Biochemist: Which surface of the target, a Streptomyces STAS domain-containing protein, does this antibody Fv cover?

The target: MDVSVEAGDSVASWCGGIRLEVYPLMGRPGVRAIGEIGLDTRTAWREALARLVRSSADRLHVDLSRVTFIDVAGVTDLAVAAQSLSGGRRIVVHRPPPQLARVLAVCWPELGGIEVTP

The starting Fv: VH: EVQLVQSGAEVKKPGSSVKVSCKASGGTSIDNLISWVRQAPGQGLEWMGAIVTFLDRTNYAQKFQGRVTITADESTSTAYMELSSLRSEDTAVYYCARVPLLTQVLEYWGQGTLVTVSS VL: NFMLTQPHSVSESPGKTVTISCTRSSGSSFEMSVQWYQQRPGSAPTTVIYESTERPSGVPDRFSGSIDSSSNSASLTISGLKTEDEADYYCQSFNASTANIIFGGGTKLTVL

This is the structural model for those sequences.
């Protein structure tokens, strides 16, 4: 059963047994993602990033500690979101799956709007 | 299936340059890069650098920075590695390898190109 | 960049088990993903283990990989050794800070 769920500021997508759920963080501007970021969840990921970058905060937190996989397109969407930020603002990515650091290192080594933490 | 075919062996004089080609067939260039690795006689594998062909973005090992240039021609599915100011210690077999961005595994290797630098 | 240290050589008899170590020189690493390559004389390397523990299709299950985060090391274990396993073995990792591929120095495996 394929179900799209929205609760408050969260975004969720469920298709073909692959899931991504994105929730706002408590107490700071940002989101937590749970599941996989790939072809079947791309719309939910892009929508979550579009909502995230509307915030005026200087640091936008993205908790990926519950994300088990991210594909190249998913990392690209994150990089593009970071590029859209005005001056000094940045996306802070927490505990991403290993694919994220690999793709960022090779494809966007000098991207100033993103910071990755373990 | 992905195959990587490299240009033939070369004999070069010190101070000259060499350009090795690596033609890929099968698969796509997206989400992948081409890495160059060399191996001197009796020695281990040494990474030289890589190109992300769809972004035309290169990254070089510090040891080779300033002497190596890696390029790609998407119309022919061919990558090139050029090493300048050759010395005798550059005598080695030079390999290209196709590497998925997501894993950084050298998944498919060319057959190798022997470059001999001697006077 | 960190270094990957392997024993220079190992030897063992057919039918026995050998373990080849790969030790990272510095720092804790949350990305300890190690590949293993086999290289026979005159040939290009081929992958026998990727992502520390996974076997590519066609690689016998007597090849296994493991990682020990507490000692910053990875191991390739070959059980039921066959004479065709005689080769050079290289570990490889990736440094996301430099976008560099890092190879170990290689281990020559001799089978009786």
């Amino acid at each position: 059963m394929d179900v799209s769920v929205e609760a408050g500021d969260s975004v969720a997508s469920w298709c073909g047994g692959i899931r991504l759920e994105v929730y706002p963080l408590m107490g700071r501007p940002g989101v937590r993602a749970i599941g996989e970021i790939g072809l079947d969840t791309r719309t939910a990921w892009r929508e979550a990033l579009a909502r995230l970058v509307r915030s005026s905060a200087d640091r936008l937190h993205v908790d990926l500690s519950r994300v088990t996989f991210i594909d190249v397109a998913g990392v690209t969407d994150l990089a593009v979101a970071a590029q859209s930020l005005s001056g000094g603002r940045r996306i802070v990515v927490h505990r991403p799956p290993p694919q994220l650091a690999r793709v960022l290192a090779v494809c966007w080594p000098e991207l100033g709007g993103i910071e990755v933490t373990p | 299936e992905v195959q990587l075919v490299q240009s033939g062996a070369e004999v070069k004089k010190p101070g000259s340059s060499v350009k090795v080609s690596c033609k890929a067939s099968g698969g796509t260039s997206i989400d992948n890069l081409i890495s160059w690795v060399r191996q001197a006689p009796g020695q281990g594998l040494e990474w030289m650098g890589a190109i992300v062909t769809f972004l035309d973005r290169t990254n070089y090992a510090q040891k080779f920075q300033g002497r190596v240039t890696i390029t790609a021609d998407e119309s022919t599915s061919t990558a090139y590695m050029e090493l300048s100011s050759l010395r005798s210690e550059d005598t080695a077999v030079y390999y290209c390898a196709r590497v998925p961005l997501l894993t950084q595994v050298l998944e498919y290797w060319g057959q190798g190109t022997l470059v001999t630098v001697s006077s | 960049n960190f270094m990957l240290t392997q024993p220079h050589s190992v030897s063992e008899s057919p039918g026995k088990t050998v373990t080849i170590s790969c030790t990272r020189s510095s720092g804790s690493s949350f990305e300890m993903s190690v590949q293993w390559y086999q290289q026979r004389p005159g040939s290009a390397p081929t992958t026998v283990i990727y992502e520390s523990t996974e076997r590519p299709s066609g690689v016998p299950d007597r090849f296994s990989g493991s990682i020990d985060s507490s000692s910053n090391s990875a191991s390739l274990t070959i059980s039921g050794l066959k004479t065709e396993d005689e080769a050079d073995y290289y570990c490889q990792s990736f440094n996301a800070s430099t976008a560099n591929i890092i190879f170990g120095g290689g281990t020559k495996l001799t089978v009786l």

Structural biologist: It covers a helical stretch including Q99, R102, V106 and C107, plus a neighbouring patch around F69 and V72. Target residues have no prefix, H: and L: mark the heavy and light chains, and numbering is sequential along each chain. Every structure and effect here is computed, without experimental confirmation.

Biochemist: H:R57 contacts C107 and P109, hydrogen-bonding to the C107 backbone. H:L102 lies against F69, D71, V72 and Q99, and its backbone bonds to R102. What does H:R57Y/H:L102V do to binding?

Structural biologist: It greatly weakens predicted binding. No reliable pose emerges, and neither mutation can be blamed alone.

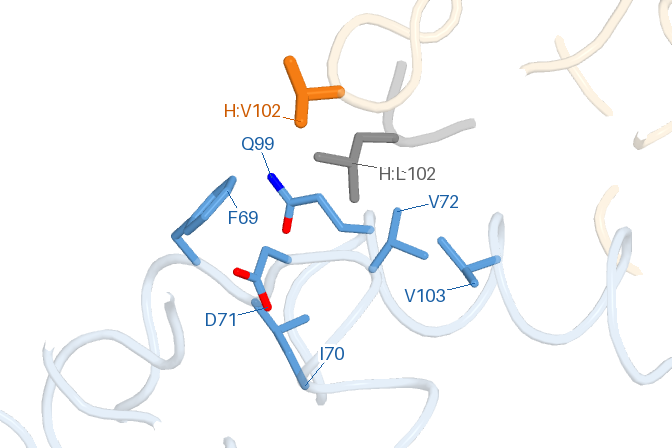
H:L102V overlaid on the earlier pose, old side chain gray and new orange, with target residues including F69, V72 and Q99 in blue. Throughout, dashed lines are the polar contacts of just the one model drawn; the text follows the consensus of the predictions, so the two can differ.

Biochemist: H:D31 touches V72, and L:F94 rests on R102, A105 and V106. Would you agree that H:D31K/L:F94L binds better?

Structural biologist: No, it is predicted to bind far worse. The lysine finds no stable partner, the leucine keeps only R102, and H:L33 loses V106. Either mutation could be responsible.

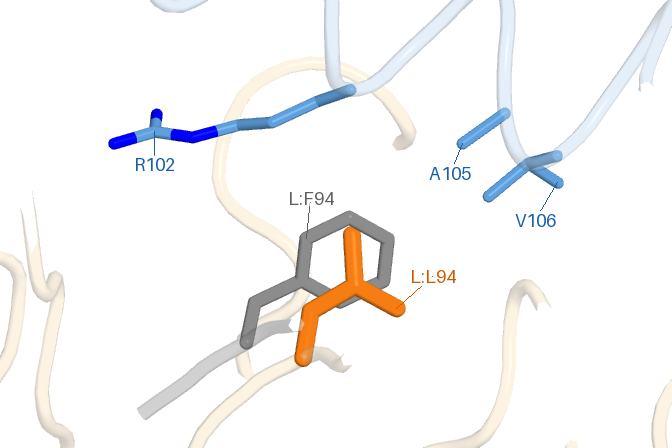
L:F94L with R102, A105 and V106.

Biochemist: H:V52, in CDR-H2, grazes V106. Is H:V52N beneficial, detrimental or neutral?

Structural biologist: Strongly detrimental in the prediction, with no dependable pose. A polar amide may be poorly suited beside this nonpolar patch.

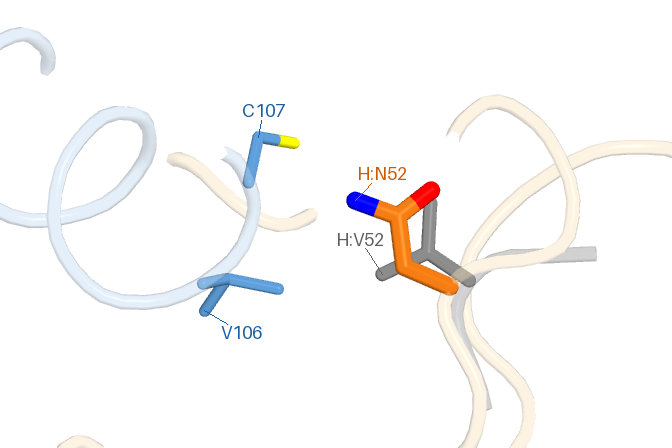
H:V52N overlaid on the earlier pose, with V106 and C107.

Biochemist: H:Q104, in CDR-H3, leans on R102. What does H:Q104V do?

Structural biologist: It sharply weakens modelled binding. Valine still touches R102, so the contacts don't explain the drop.

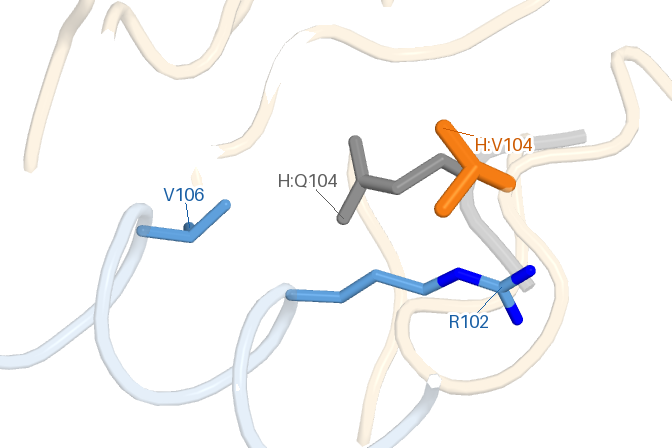
H:Q104V with R102 and V106.

Biochemist: L:S33, in CDR-L1, hydrogen-bonds to R102. Suppose I claim L:S33E is a better binder.

Structural biologist: I disagree; it is predicted to be about equal, so serine stays. The glutamate forms a salt bridge with R102, but L:E51 loses its own, and H:L33 leaves V106. One bridge probably just replaces another.

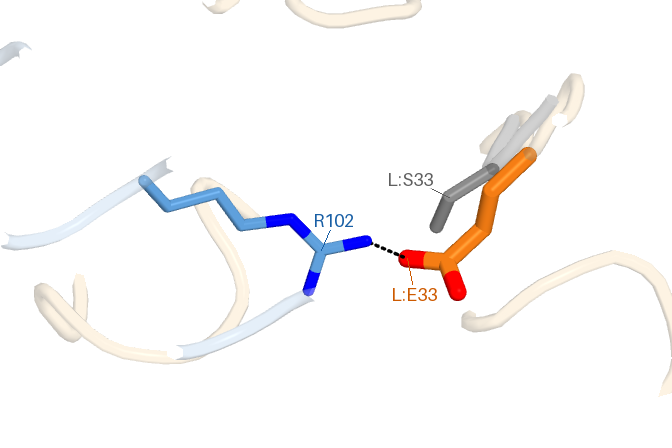
L:S33E with R102.

Biochemist: Back to L:F94, in CDR-L3, over R102, A105 and V106. How would you label L:F94A?

Structural biologist: Highly detrimental, as computed. The pose is uncertain, but a methyl group presumably cannot fill the ring's space.

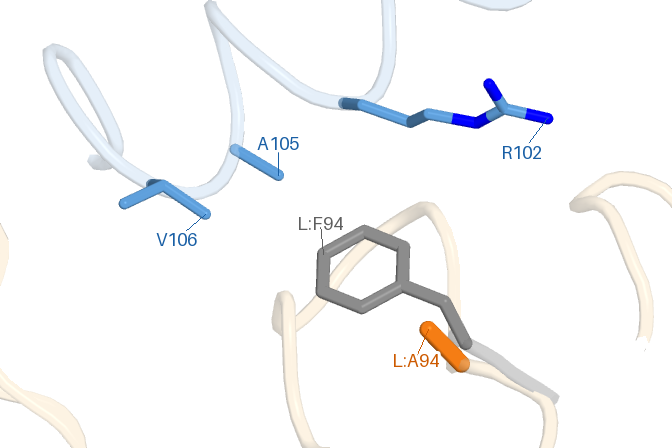
L:F94A overlaid on the earlier pose, with R102, A105 and V106.

Biochemist: H:L102, in CDR-H3, sits among F69, D71, V72 and Q99. How does H:L102I affect binding?

Structural biologist: It weakens predicted binding. Isoleucine keeps the backbone bond and most neighbours but loses V72, while H:L33 loses V106. Branching nearer the backbone seems to fit less well.

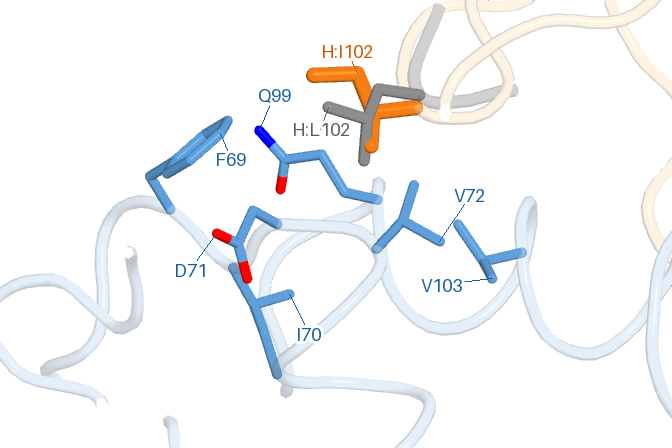
H:L102I with F69, D71, V72 and Q99.

Biochemist: Take that leucine again, in the same site. H:L102K binds better: agree or disagree?

Structural biologist: Disagree; it is expected to bind far worse, and no trustworthy pose appears. Burying a charge near F69 and V72 is probably costly, even with D71 nearby.

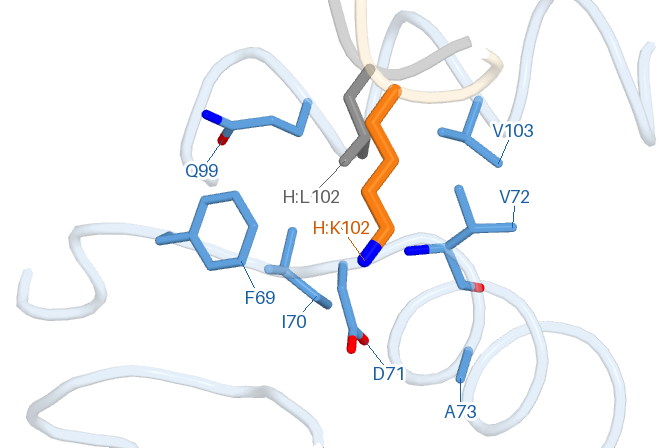
H:L102K overlaid on the earlier pose, with F69, D71 and V72.

Biochemist: Which label fits L:F94L alone, replacing the ring on R102, A105 and V106?

Structural biologist: Severely detrimental in the model. Leucine makes no lasting contact, and H:L33, H:Q104 and L:A96 lose theirs, although H:V52 reaches C107 and H:R57 bonds to the V106 backbone. Hydrophobicity alone seems insufficient without the ring's broad face.

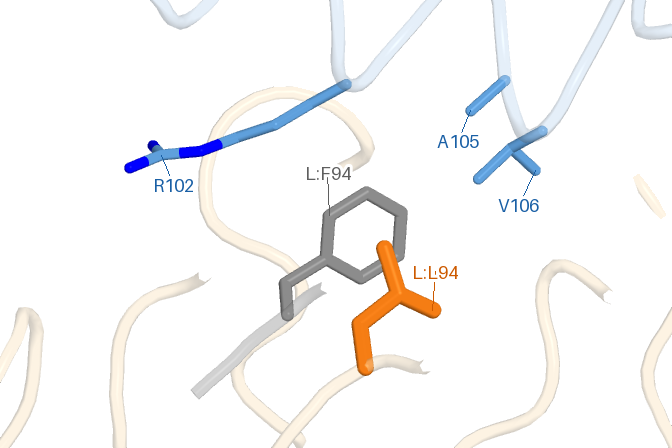
L:F94L with R102, A105 and V106.

Biochemist: L:A96, in CDR-L3, touches A101. What does L:A96L do?

Structural biologist: It strengthens predicted binding, and this variant becomes the working design. Leucine spans A101 and R102, while H:V52 gains C107 and H:L33 loses V106. The longer side chain likely covers more of the helix.

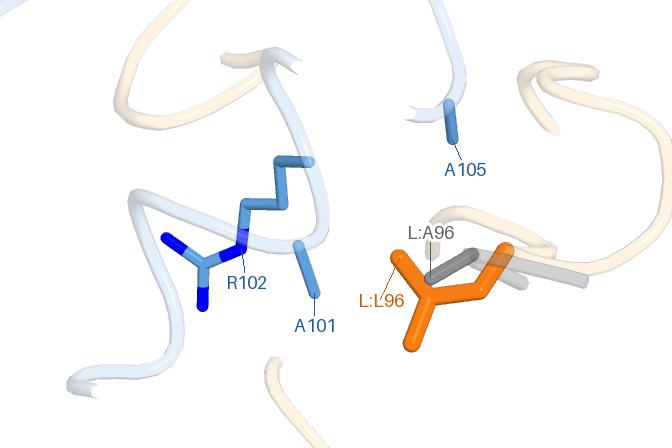
L:A96L with A101, R102 and A105.

Biochemist: H:T103, in CDR-H3, only brushes R102. Is it fair to say H:T103D beats the working design?

Structural biologist: No, its computed binding is far worse. Aspartate also just brushes R102, forming no salt bridge. It may pay for shedding water without gaining a partner.

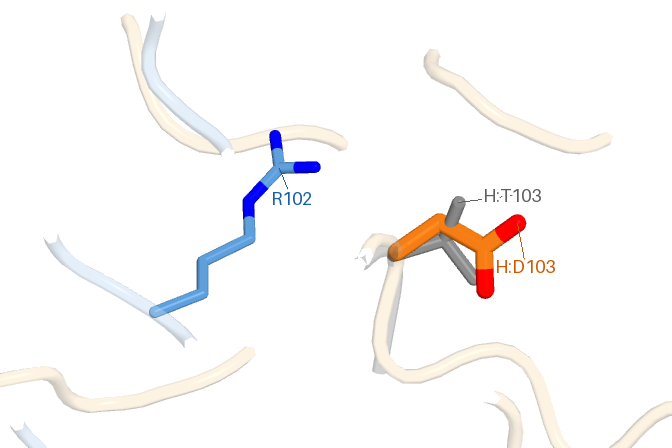
H:T103D with R102.

Biochemist: H:T28, in CDR-H1, has no consistent contact with the target. Is H:T28F beneficial, detrimental or neutral?

Structural biologist: Beneficial in the prediction, and it is kept. Phenylalanine makes no consistent contact either, though H:R57 gains a hydrogen bond to the V106 backbone. The effect may be indirect.

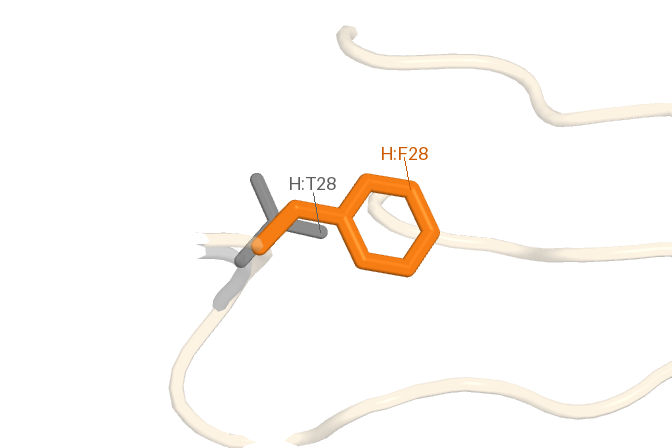
H:T28F, with no target residue close enough to draw.

Biochemist: H:D31, in the same loop, now only skims V72. What does H:D31N do?

Structural biologist: Nothing notable; predicted binding holds steady, and aspartate stays. Asparagine skims V72 too, suggesting the negative charge matters little.

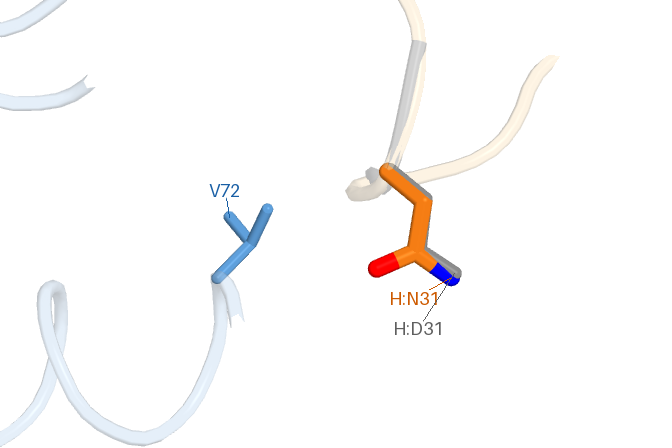
H:D31N with V72.

Biochemist: H:R57, in CDR-H2, now bonds to the V106 backbone and lies against C107 and P109. Would you agree that H:R57K is better?

Structural biologist: No, it is modelled as about equal, so arginine remains. Lysine loses the hydrogen bond but keeps the packing, which may be the more important part.

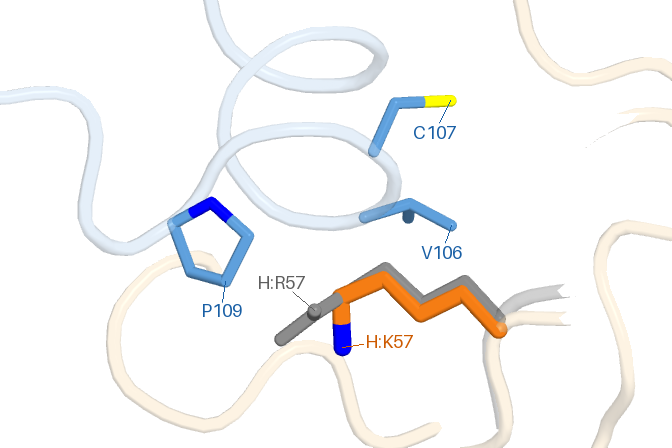
H:R57K with V106, C107 and P109.

Biochemist: L:E51, in CDR-L2, forms a salt bridge with R102, and L:L96 covers A101 and R102. Your label for L:E51R/L:L96G?

Structural biologist: Detrimental, as predicted. The new arginine has no stable target contact, and glycine merely grazes A105. Charge repulsion and lost packing are both plausible, but cannot be separated here.

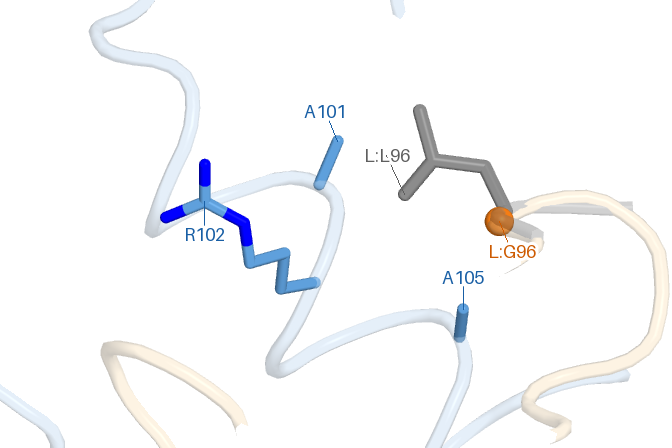
L:L96G with A101, R102 and A105.

Biochemist: H:L33, in CDR-H1, hardly reaches V106, and L:M32, in CDR-L1, has no regular target contact. What does H:L33M/L:M32F do?

Structural biologist: It strengthens modelled binding, and both mutations are kept. Neither residue gains contacts itself, but H:L102 adds V103, H:Q104 meets R102 and L:F30 adds P97, while L:S33 loses its bond to R102. The pair may help neighbouring loops settle, though neither earns the credit alone.

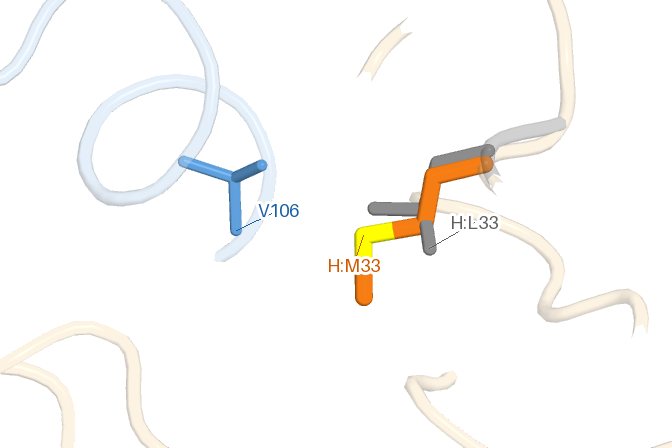
H:L33M with V106.

Biochemist: H:I30, in CDR-H1, has only glancing contact with V72. H:I30V binds better: agree or disagree?

Structural biologist: Disagree; predicted binding is about equal, and isoleucine stays. Valine's contact is just as marginal, so the missing carbon probably matters little.

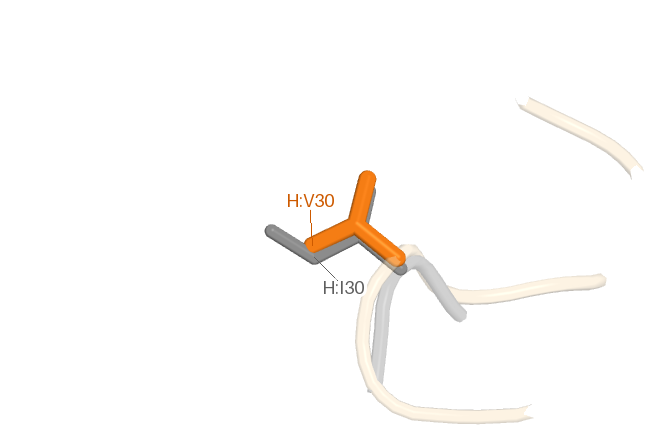
H:I30V, with no target residue close enough to draw.

Biochemist: Which design ranks highest overall?

Structural biologist: The one carrying H:T28F/H:L33M/L:M32F/L:A96L. It is predicted to bind far better than the start, with a confidently modelled interface.

Its sequence: VH: EVQLVQSGAEVKKPGSSVKVSCKASGGFSIDNMISWVRQAPGQGLEWMGAIVTFLDRTNYAQKFQGRVTITADESTSTAYMELSSLRSEDTAVYYCARVPLLTQVLEYWGQGTLVTVSS VL: NFMLTQPHSVSESPGKTVTISCTRSSGSSFEFSVQWYQQRPGSAPTTVIYESTERPSGVPDRFSGSIDSSSNSASLTISGLKTEDEADYYCQSFNLSTANIIFGGGTKLTVL

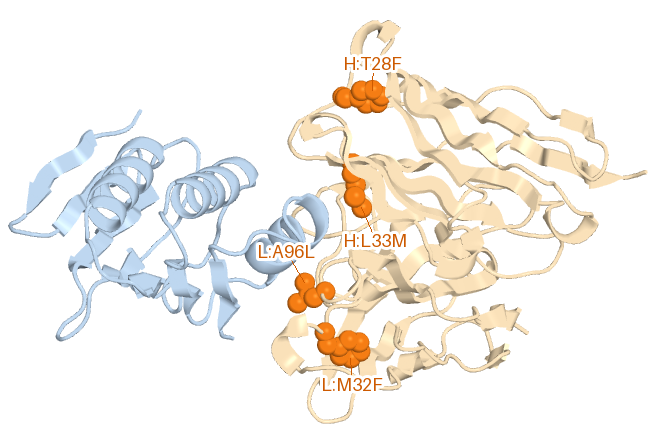
The whole final complex, target pale blue and binder pale orange, with side chains that differ from the start as orange spheres.

Biochemist: So what does this target want from a binder?

Structural biologist: The predictions favor closely fitted nonpolar side chains: leucine at H:102 against F69, V72 and V103, phenylalanine at L:94 over R102 and V106, and leucine rather than alanine at L:96 beside A101. H:V52, H:L55 and H:L101 gather around C107, and L:F30 covers the prolines around P97.

Among polar residues, they favor glutamine at H:104 and a long side chain, arginine or lysine, at H:57. R102 pairs with the acidic L:E51, but further acids nearby bring nothing at L:33 and a large loss at H:103. Positions with little direct contact can also help, as with H:F28 and the H:M33/L:F32 pair.

They argue against shrinking L:F94, putting a charge or a beta branch at H:102, and placing asparagine at H:52 or valine at H:104.